# Minibinder replacements against a macro domain-containing protein

The target is a macro domain-containing protein.

Target sequence: MNKIHYLKGDAVYPQARGNIIITHICNDIGVWGRGFVIALSARWMAPEIEFLIWRKEGNDFSLGNVQFVKVTPTITVANMIAQHDIISKNGVPPIRYEALEECLEKTAQKAVELEASIHMPRIGCGFAGGSWKTIEDIILKTIISKNIEVYVYDL

Starting binder sequence: MSEEERRRLIEEAERAWEEYRRSGGREAAEAIYALAEKSLAEGDVVLAAYFYRVARRMGVEVDEEKVLAKLYAMGLSEEAPEFVRLLRR

Predicted structure:
Amino acid sequence: MNKIHYLKGDAVYPQARGNIIITHICNDIGVWGRGFVIALSARWMAPEIEFLIWRKEGNDFSLGNVQFVKVTPTITVANMIAQHDIISKNGVPPIRYEALEECLEKTAQKAVELEASIHMPRIGCGFAGGSWKTIEDIILKTIISKNIEVYVYDL
Amino acid sequence: MSEEERRRLIEEAERAWEEYRRSGGREAAEAIYALAEKSLAEGDVVLAAYFYRVARRMGVEVDEEKVLAKLYAMGLSEEAPEFVRLLRR
Repeated sequence: MNKIHYLKGDAVYPQARGNIIITHICNDIGVWGRGFVIALSARWMAPEIEFLIWRKEGNDFSLGNVQFVKVTPTITVANMIAQHDIISKNGVPPIRYEALEECLEKTAQKAVELEASIHMPRIGCGFAGGSWKTIEDIILKTIISKNIEVYVYDL
Repeated sequence: MSEEERRRLIEEAERAWEEYRRSGGREAAEAIYALAEKSLAEGDVVLAAYFYRVARRMGVEVDEEKVLAKLYAMGLSEEAPEFVRLLRR
């Protein structure tokens, strides 16, 4: 049985060979300003550009949906809409676990299609207000169950 | 602008960005500014605003009044609020 690989490093410099999906959580209001997205934009312009276009022109810019952005011949970035807003409201944090599960199911299917490993920061644990134990369980259910290699990066 | 042309401009911008990160050149910054101008000429306000913002952060002078005048001259006045929001981020 595969398990999650925990590495030191930045997910924007993935430590595996072959095809790679880098995945991260986006909000449903079109903000690209804090956290992991700063590292993404420092390396590639396309993930932010395509997210902004998706917000303006997309029919499906909403919780549970994923945009895949090819940044090199072997690396694709997955913009997963799995948080509502960018701040807690009425004591409810931005994370939406049901949406995250939907996003990770779609990301796993893309990884099967591309024969890719999945790489991520500690998604959902910062400003999104999520519990890593809950998020880890969702990763196990959606991705590891499909025998896909997963790498989680701590700086 | 077509999806194919947009992808081509983004790829060109990515090459200039990589060069700038490696060596910090005014040529790379001017290339991004030229892509902003081309994007605007093609009516792609998101791409134009993004490239103008990047070029400005790389040290290119971006005259908002002149750029907005171009936007208005193209009949894109309804896009101006979104364009300014993206440019000033």

Nothing here was tested in the lab: all structures and all effects on binding are a model's predictions.

## E14→K and E79→Q

What happens when the binder takes E14→K in helix 1 and E79→Q in helix 5?

The mutant ranks far worse than the parent, the starting design, and has no reliable predicted placement. In the parent, E14 lies against target W44 and M45 and hydrogen-bonds to the backbone of M45 and A46, while E79 forms a salt bridge with target K56. Lysine cannot accept hydrogen bonds and glutamine cannot form a salt bridge, so either replacement could be responsible.

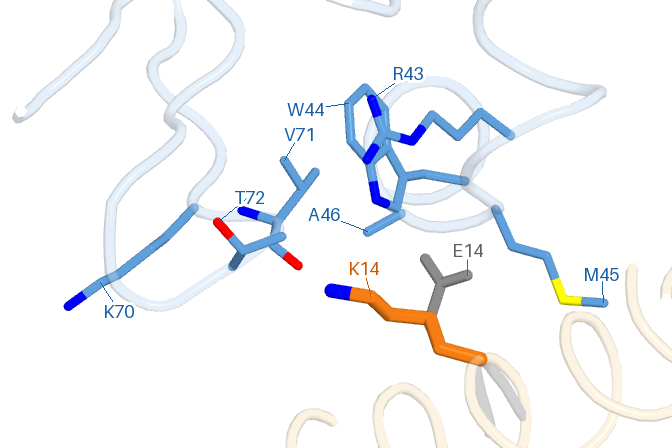
E14→K is overlaid on the parent's pose near target R43 to A46, with the old side chain gray, the new one orange and target residues blue. Dashes in these pictures mark polar contacts in a single prediction; the text follows the consensus of the predictions, so the two can differ.

## F51→S

How does the binder fare with F51→S in helix 3?

It ranks worse than the parent. F51 rests on target I49, whereas serine makes no lasting contact. Binder A13 gains contact with target M45 and binder R89 with target W32, but binder R21 approaches the similarly charged target R43. A small polar side chain probably leaves the hydrophobic I49 less well covered.

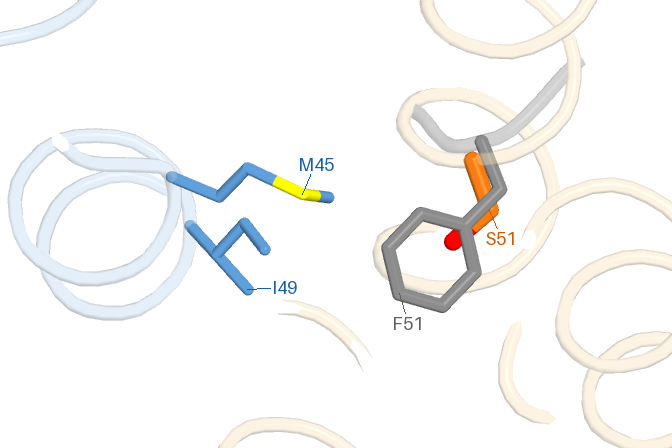
F51→S is shown with target M45 and I49.

## R6→K

What does R6→K in the binder's helix 1 do?

This mutant ranks better and becomes the parent. Lysine keeps arginine's salt bridge with target E57 but gives up its contact with target I53. Elsewhere, binder L47 loses touch with target I49, and binder D44 nears the like-charged E57. The positive charge is preserved, but these contacts do not explain the gain.

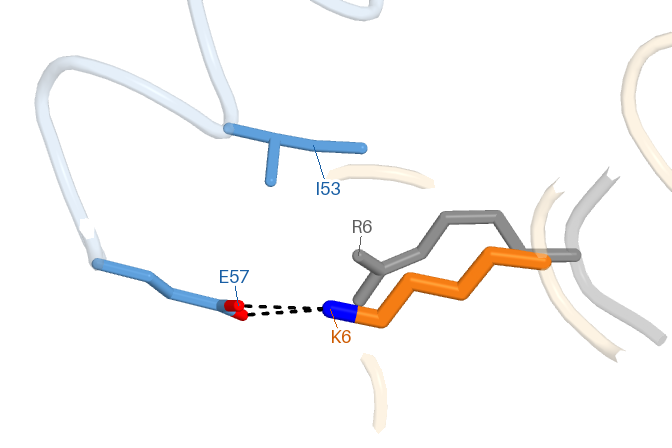
R6→K is shown with target I53 and E57.

## R21→M

Where does R21→M, also in helix 1, leave the binder?

The mutant ranks far worse. R21 hydrogen-bonded to the backbone of target A42 in the starting design, but in this parent it only grazes A42 and R43, as does methionine. The one added contact is between binder R89 and target W32. Methionine lacks arginine's charge and hydrogen-bond donors, yet the contacts leave so large a drop unexplained.

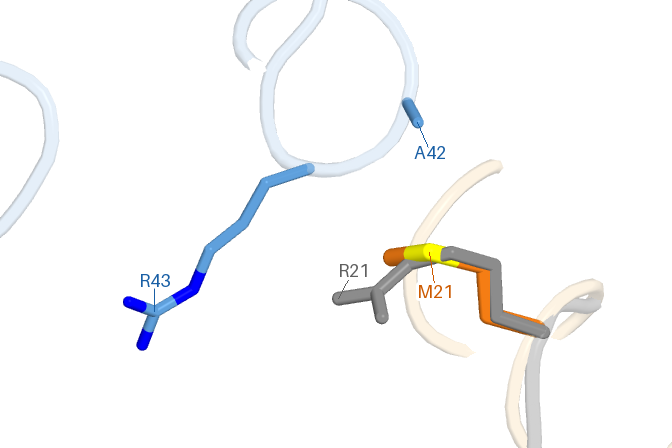
R21→M is shown with target A42 and R43.

## E14→L

How does E14→L in helix 1 compare with the parent?

It ranks far worse, and the model cannot settle on a complex. Leucine could in principle lie against target W44 and M45, but it cannot reproduce glutamate's hydrogen bonds to the backbone of M45 and A46. These two residues begin a target helix, where backbone NH groups typically need a partner. Covering them with a nonpolar group is likely to be costly.

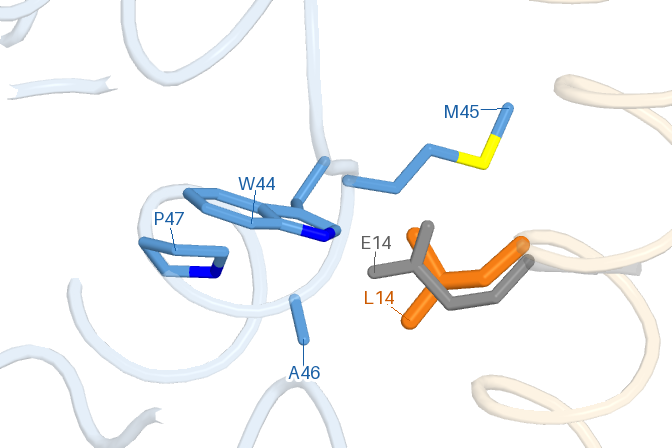
E14→L is overlaid on the parent's pose beside target W44, M45, A46 and P47.

## V46→M

What follows from V46→M in the binder's helix 3?

The ranking is far worse. Valine sits against target L52 and K56, while methionine keeps L52 and exchanges K56 for I53. Binder R21 also comes near the positive target R43. Both side chains are hydrophobic, so shape is the likelier issue: a long, flexible chain may fit this patch less well than compact valine.

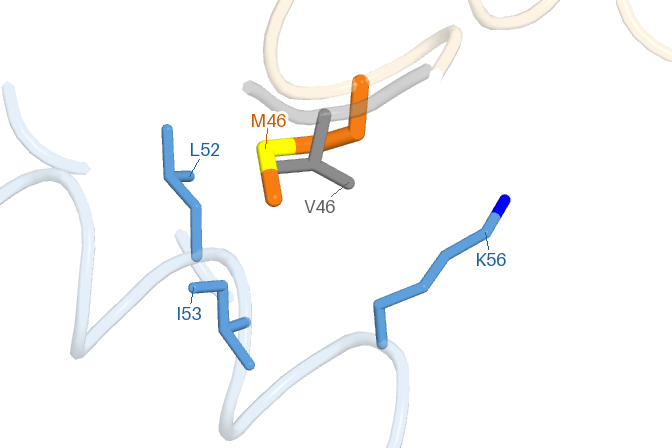
V46→M is shown with target L52, I53 and K56.

## Y50→E

What is the effect of Y50→E in helix 3 of the binder?

This mutant ranks far worse than the parent. The tyrosine spans target M45, E48 and I49. Glutamate touches I49 and L52, but it loses M45 and brings a negative charge close to E48. Lost aromatic packing and charge repulsion plausibly outweigh a new salt bridge between binder R89 and target E48.

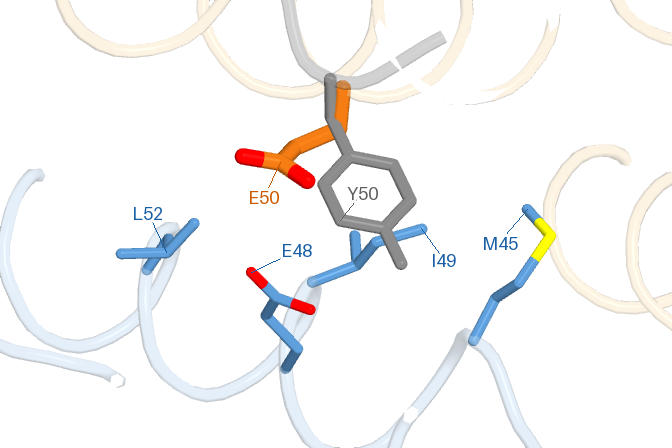
Y50→E is shown with target M45, E48, I49 and L52.

## V46→Y

How does the binder respond to V46→Y in helix 3?

It ranks far worse, with no dependable docking arrangement. The parent's valine nestles against target L52 and K56, and tyrosine would need much more room there. Together with the methionine result, this suggests that the gap between the two helices suits a small side chain.

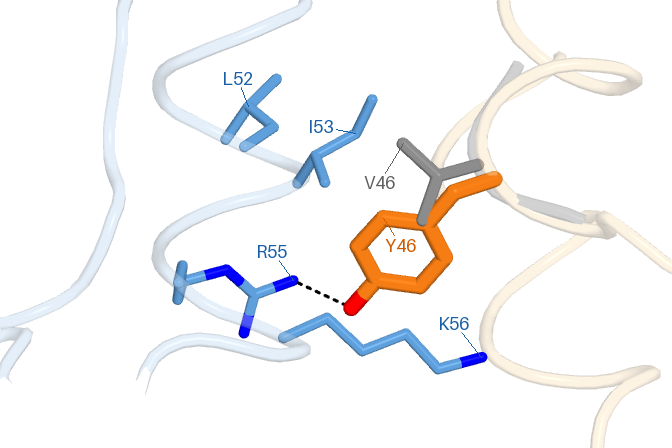
V46→Y is shown with target L52, I53, R55 and K56.

## A13→K and V46→Y

What if the binder combines A13→K in helix 1 with V46→Y?

The pair ranks far worse, and its position on the target is uncertain. A long, charged lysine replaces an alanine that just brushes target M45, while tyrosine again replaces the valine beside target L52 and K56. V46→Y caused a large drop by itself, so this mutant says little about lysine at position 13.

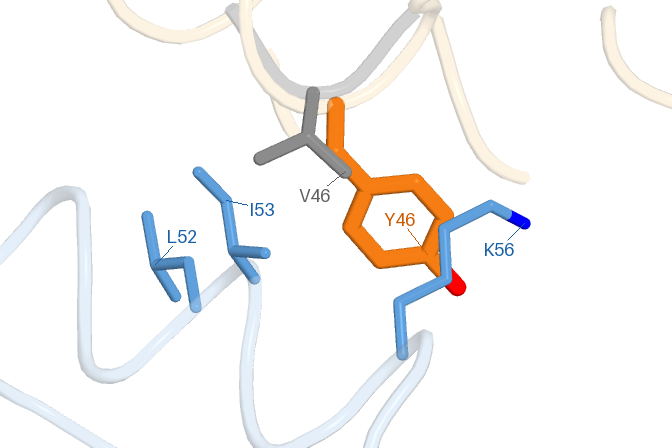
V46→Y is overlaid on the parent's pose beside target L52, I53 and K56.

## A13→L

How does A13→L in helix 1 rank?

It comes out far worse than the parent, without a trustworthy model of the complex. Alanine's light contact with target M45 might look like room for a larger hydrophobic group. The result suggests instead that leucine crowds the target or neighboring binder side chains, though no clash can be confirmed.

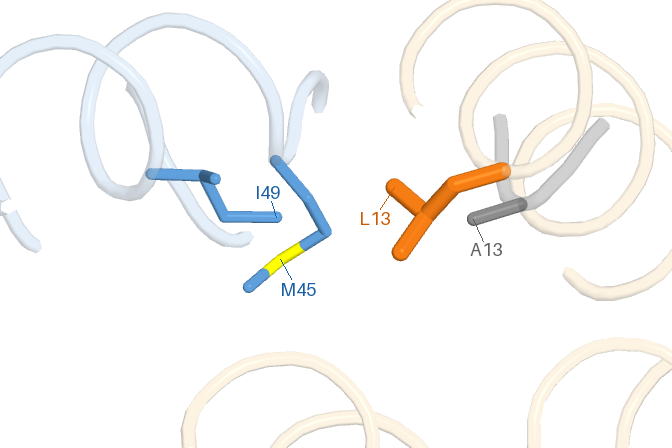
A13→L is shown with target M45 and I49.

## E14→R

What comes of E14→R in the binder's helix 1?

The mutant ranks far worse and cannot be placed with confidence. Arginine is polar, but it donates hydrogen bonds, whereas glutamate accepts them from the backbone of target M45 and A46. Its longer, positive side chain is probably a poor match for the start of a helix, which tends to carry a partial positive charge.

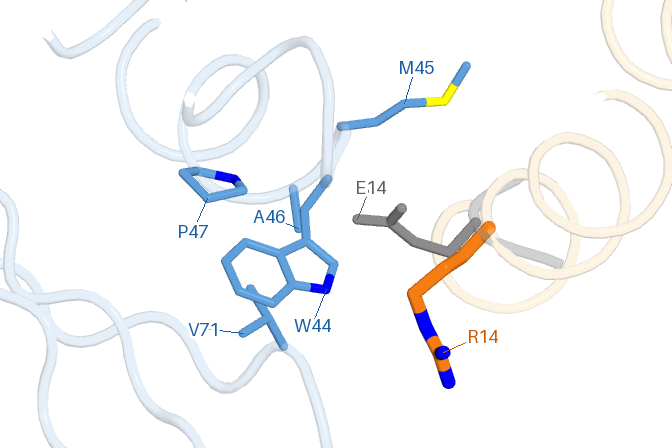
E14→R is overlaid on the parent's pose near target W44, M45, A46 and P47.

## E14→Y

Does E14→Y move the binder up or down?

It moves down, ranking far worse. Tyrosine lies against target M45, A46 and I49, but glutamate's backbone hydrogen bonds and W44 contact are gone. Binder I10 loses target A46, and binder W17 loses its hydrogen bond to target A42. Binder R7 gains a salt bridge with target E50, and binder Y50 a hydrogen bond to the target's M45 backbone. The ring seems to rearrange the interface at a cost these gains cannot cover.

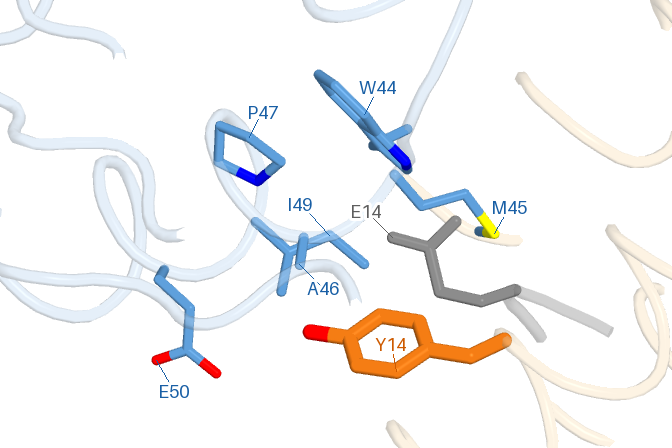
E14→Y is shown with target W44, M45, A46, I49 and E50.

## E14→Q

What happens with E14→Q in helix 1?

The mutant ranks better and is the new parent, retaining K6. Glutamine keeps the contact with target W44 and hydrogen-bonds to the backbone of R43 and M45, where glutamate bonded to M45 and A46. Binder L47 regains target I49, binder E82 forms a salt bridge with target R55, and binder D44 no longer sits near target E57.

Glutamine has glutamate's reach and can still accept a hydrogen bond, while its amide can also donate. That combination probably suits this stretch of backbone better than the other side chains tried.

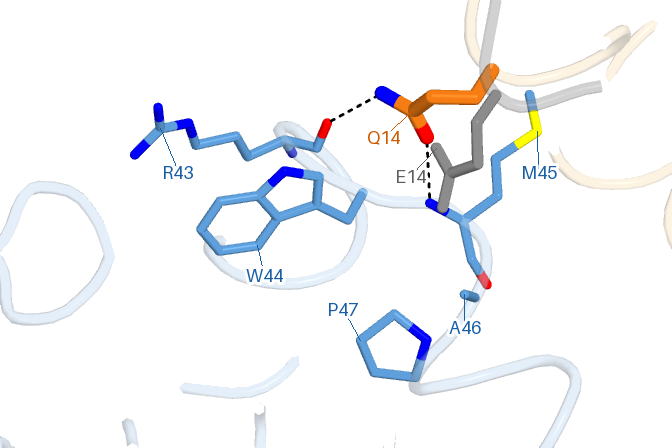
E14→Q is shown with target R43, W44, M45 and A46.

## D44→E and V67→P

How do D44→E in a binder loop and V67→P in helix 4 affect the ranking?

The mutant ranks about the same, so the parent stays. Neither original residue makes a persistent contact with the target, and nor does the proline. The longer glutamate comes near target E57, which shares its charge. Both positions appear peripheral, although opposing effects could be canceling out.

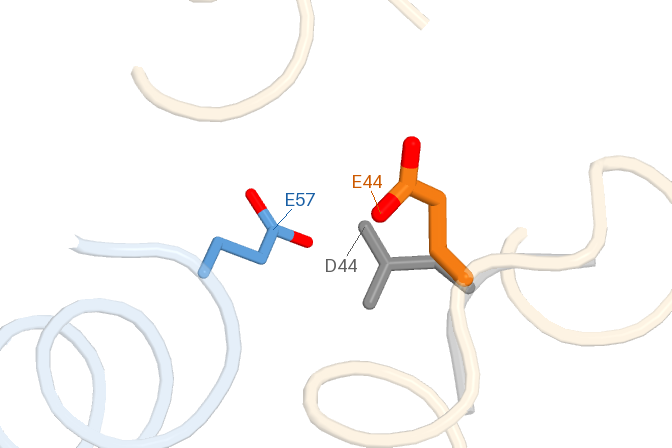
D44→E is shown with target E57.

## Q14→E and E79→G

What results from Q14→E in helix 1 together with E79→G in helix 5?

This binder ranks far worse. Glutamate resumes its hydrogen bonds to the backbone of target M45 and A46, giving up R43, and glycine loses the salt bridge with target K56. Binder F51 gains contact with target M45, and binder R89 bonds to the backbone of target G30. Glutamate has already ranked below glutamine at position 14. Losing the bridge and putting flexible glycine in a helix may add to that cost, but E79→G is never tested alone.

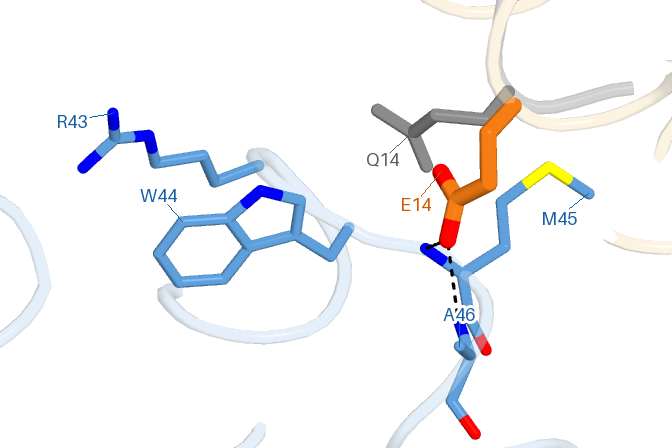
Q14→E is shown with target R43, W44, M45 and A46.

## W17→F and F51→W

How does the binder do with W17→F in helix 1 and F51→W in helix 3?

It ranks far worse than the parent. Phenylalanine touches target A42 and M45 but lacks the ring NH that lets tryptophan hydrogen-bond to the A42 backbone. The larger W51 keeps target I49 and adds M45. Meanwhile, binder A13 loses M45, and binder L47 shifts from I49 to target I53. The missing bond, the added bulk or both could account for the drop.

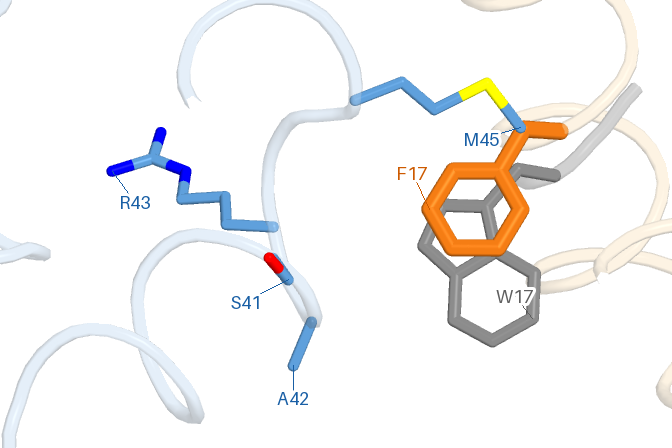
W17→F is shown with target S41, A42, R43 and M45.

## L86→V and R89→A

What do L86→V in helix 5 and R89→A at the binder's C-terminus do?

The mutant ranks better, and both replacements pass into the new parent. Valine preserves leucine's contact with target L52. R89 only skimmed target V31, W32 and G33, and alanine has no stable contact. Binder E82 now leans on target K56, while binder R85 lies against target R55 and hydrogen-bonds to the target's G30 backbone. Binder E3 also ceases to sit near the like-charged target E57. Shorter side chains may let helix 5 settle more favorably, but neither replacement can be credited alone.

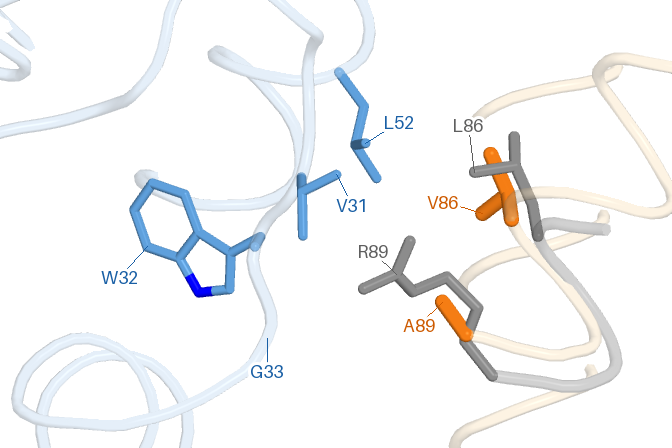
L86→V and R89→A are shown with target V31, W32, G33 and L52.

## Q14→Y and R21→E

How does the binder rank with Q14→Y and R21→E, both in helix 1?

It ranks far worse, and no convincing complex emerges. In the parent, Q14 touches target W44 and hydrogen-bonds to the backbone of R43 and M45, while R21 bonds to the backbone of target A42. Tyrosine has already fared poorly at position 14, and glutamate cannot donate a hydrogen bond as arginine does. Their separate shares are unknown.

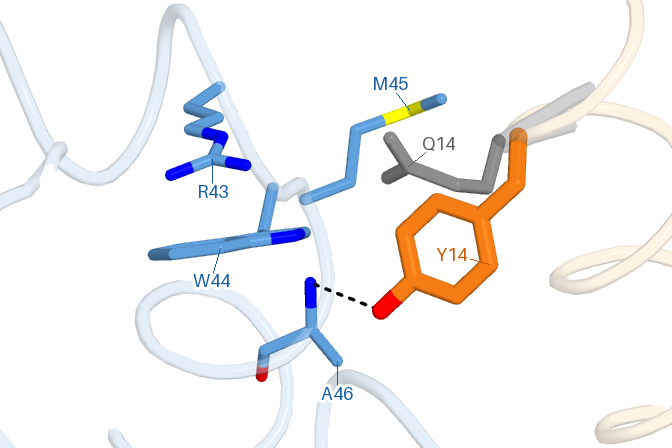
Q14→Y is shown with target R43, W44, M45 and A46.

## The resulting design

The best design carries R6→K, E14→Q, L86→V and R89→A. It ranks far better than the starting binder, and its interface is predicted with confidence.

Final binder sequence: MSEEEKRRLIEEAQRAWEEYRRSGGREAAEAIYALAEKSLAEGDVVLAAYFYRVARRMGVEVDEEKVLAKLYAMGLSEEAPEFVRVLRA

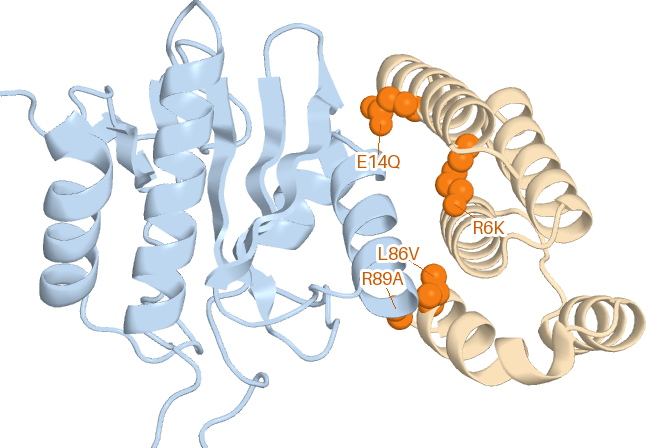
The final complex shows the target in pale blue and the binder in pale orange, with side chains that differ from the start as orange spheres.

## What this target wants from a binder

Along the target backbone from A42 to A46, the predictions favor well-placed hydrogen-bonding groups from binder helix 1. Position 14 does best with glutamine, followed by glutamate, while leucine, arginine and tyrosine rank far worse. Binder W17 and R21 both bond to the A42 backbone, and every mutant that changes either ranks far worse.

Over target M45, I49, L52 and I53, the predictions favor closely fitted hydrophobic side chains. Binder Y50 and F51 supply aromatic rings, supported by I10, L47, V54 and V86. Binder A13 and V46 appear to need to stay small.

Around this patch, the favored design pairs opposite charges: binder R53 with target E48, binder E79 with target K56, and binder E82 with target R55. Binder R85 adds hydrogen bonds to the backbone of target I29 and G30, despite its nearness to the positive R55. These contacts are not tested individually. The predictions also favor lysine over arginine at binder position 6, and V86 with A89 as a pair.

They argue against extra bulk at binder positions 13 and 46, an acidic residue at 50, a small polar one at 51, and any side chain at 14 that gives up the hydrogen bonds to the target's backbone.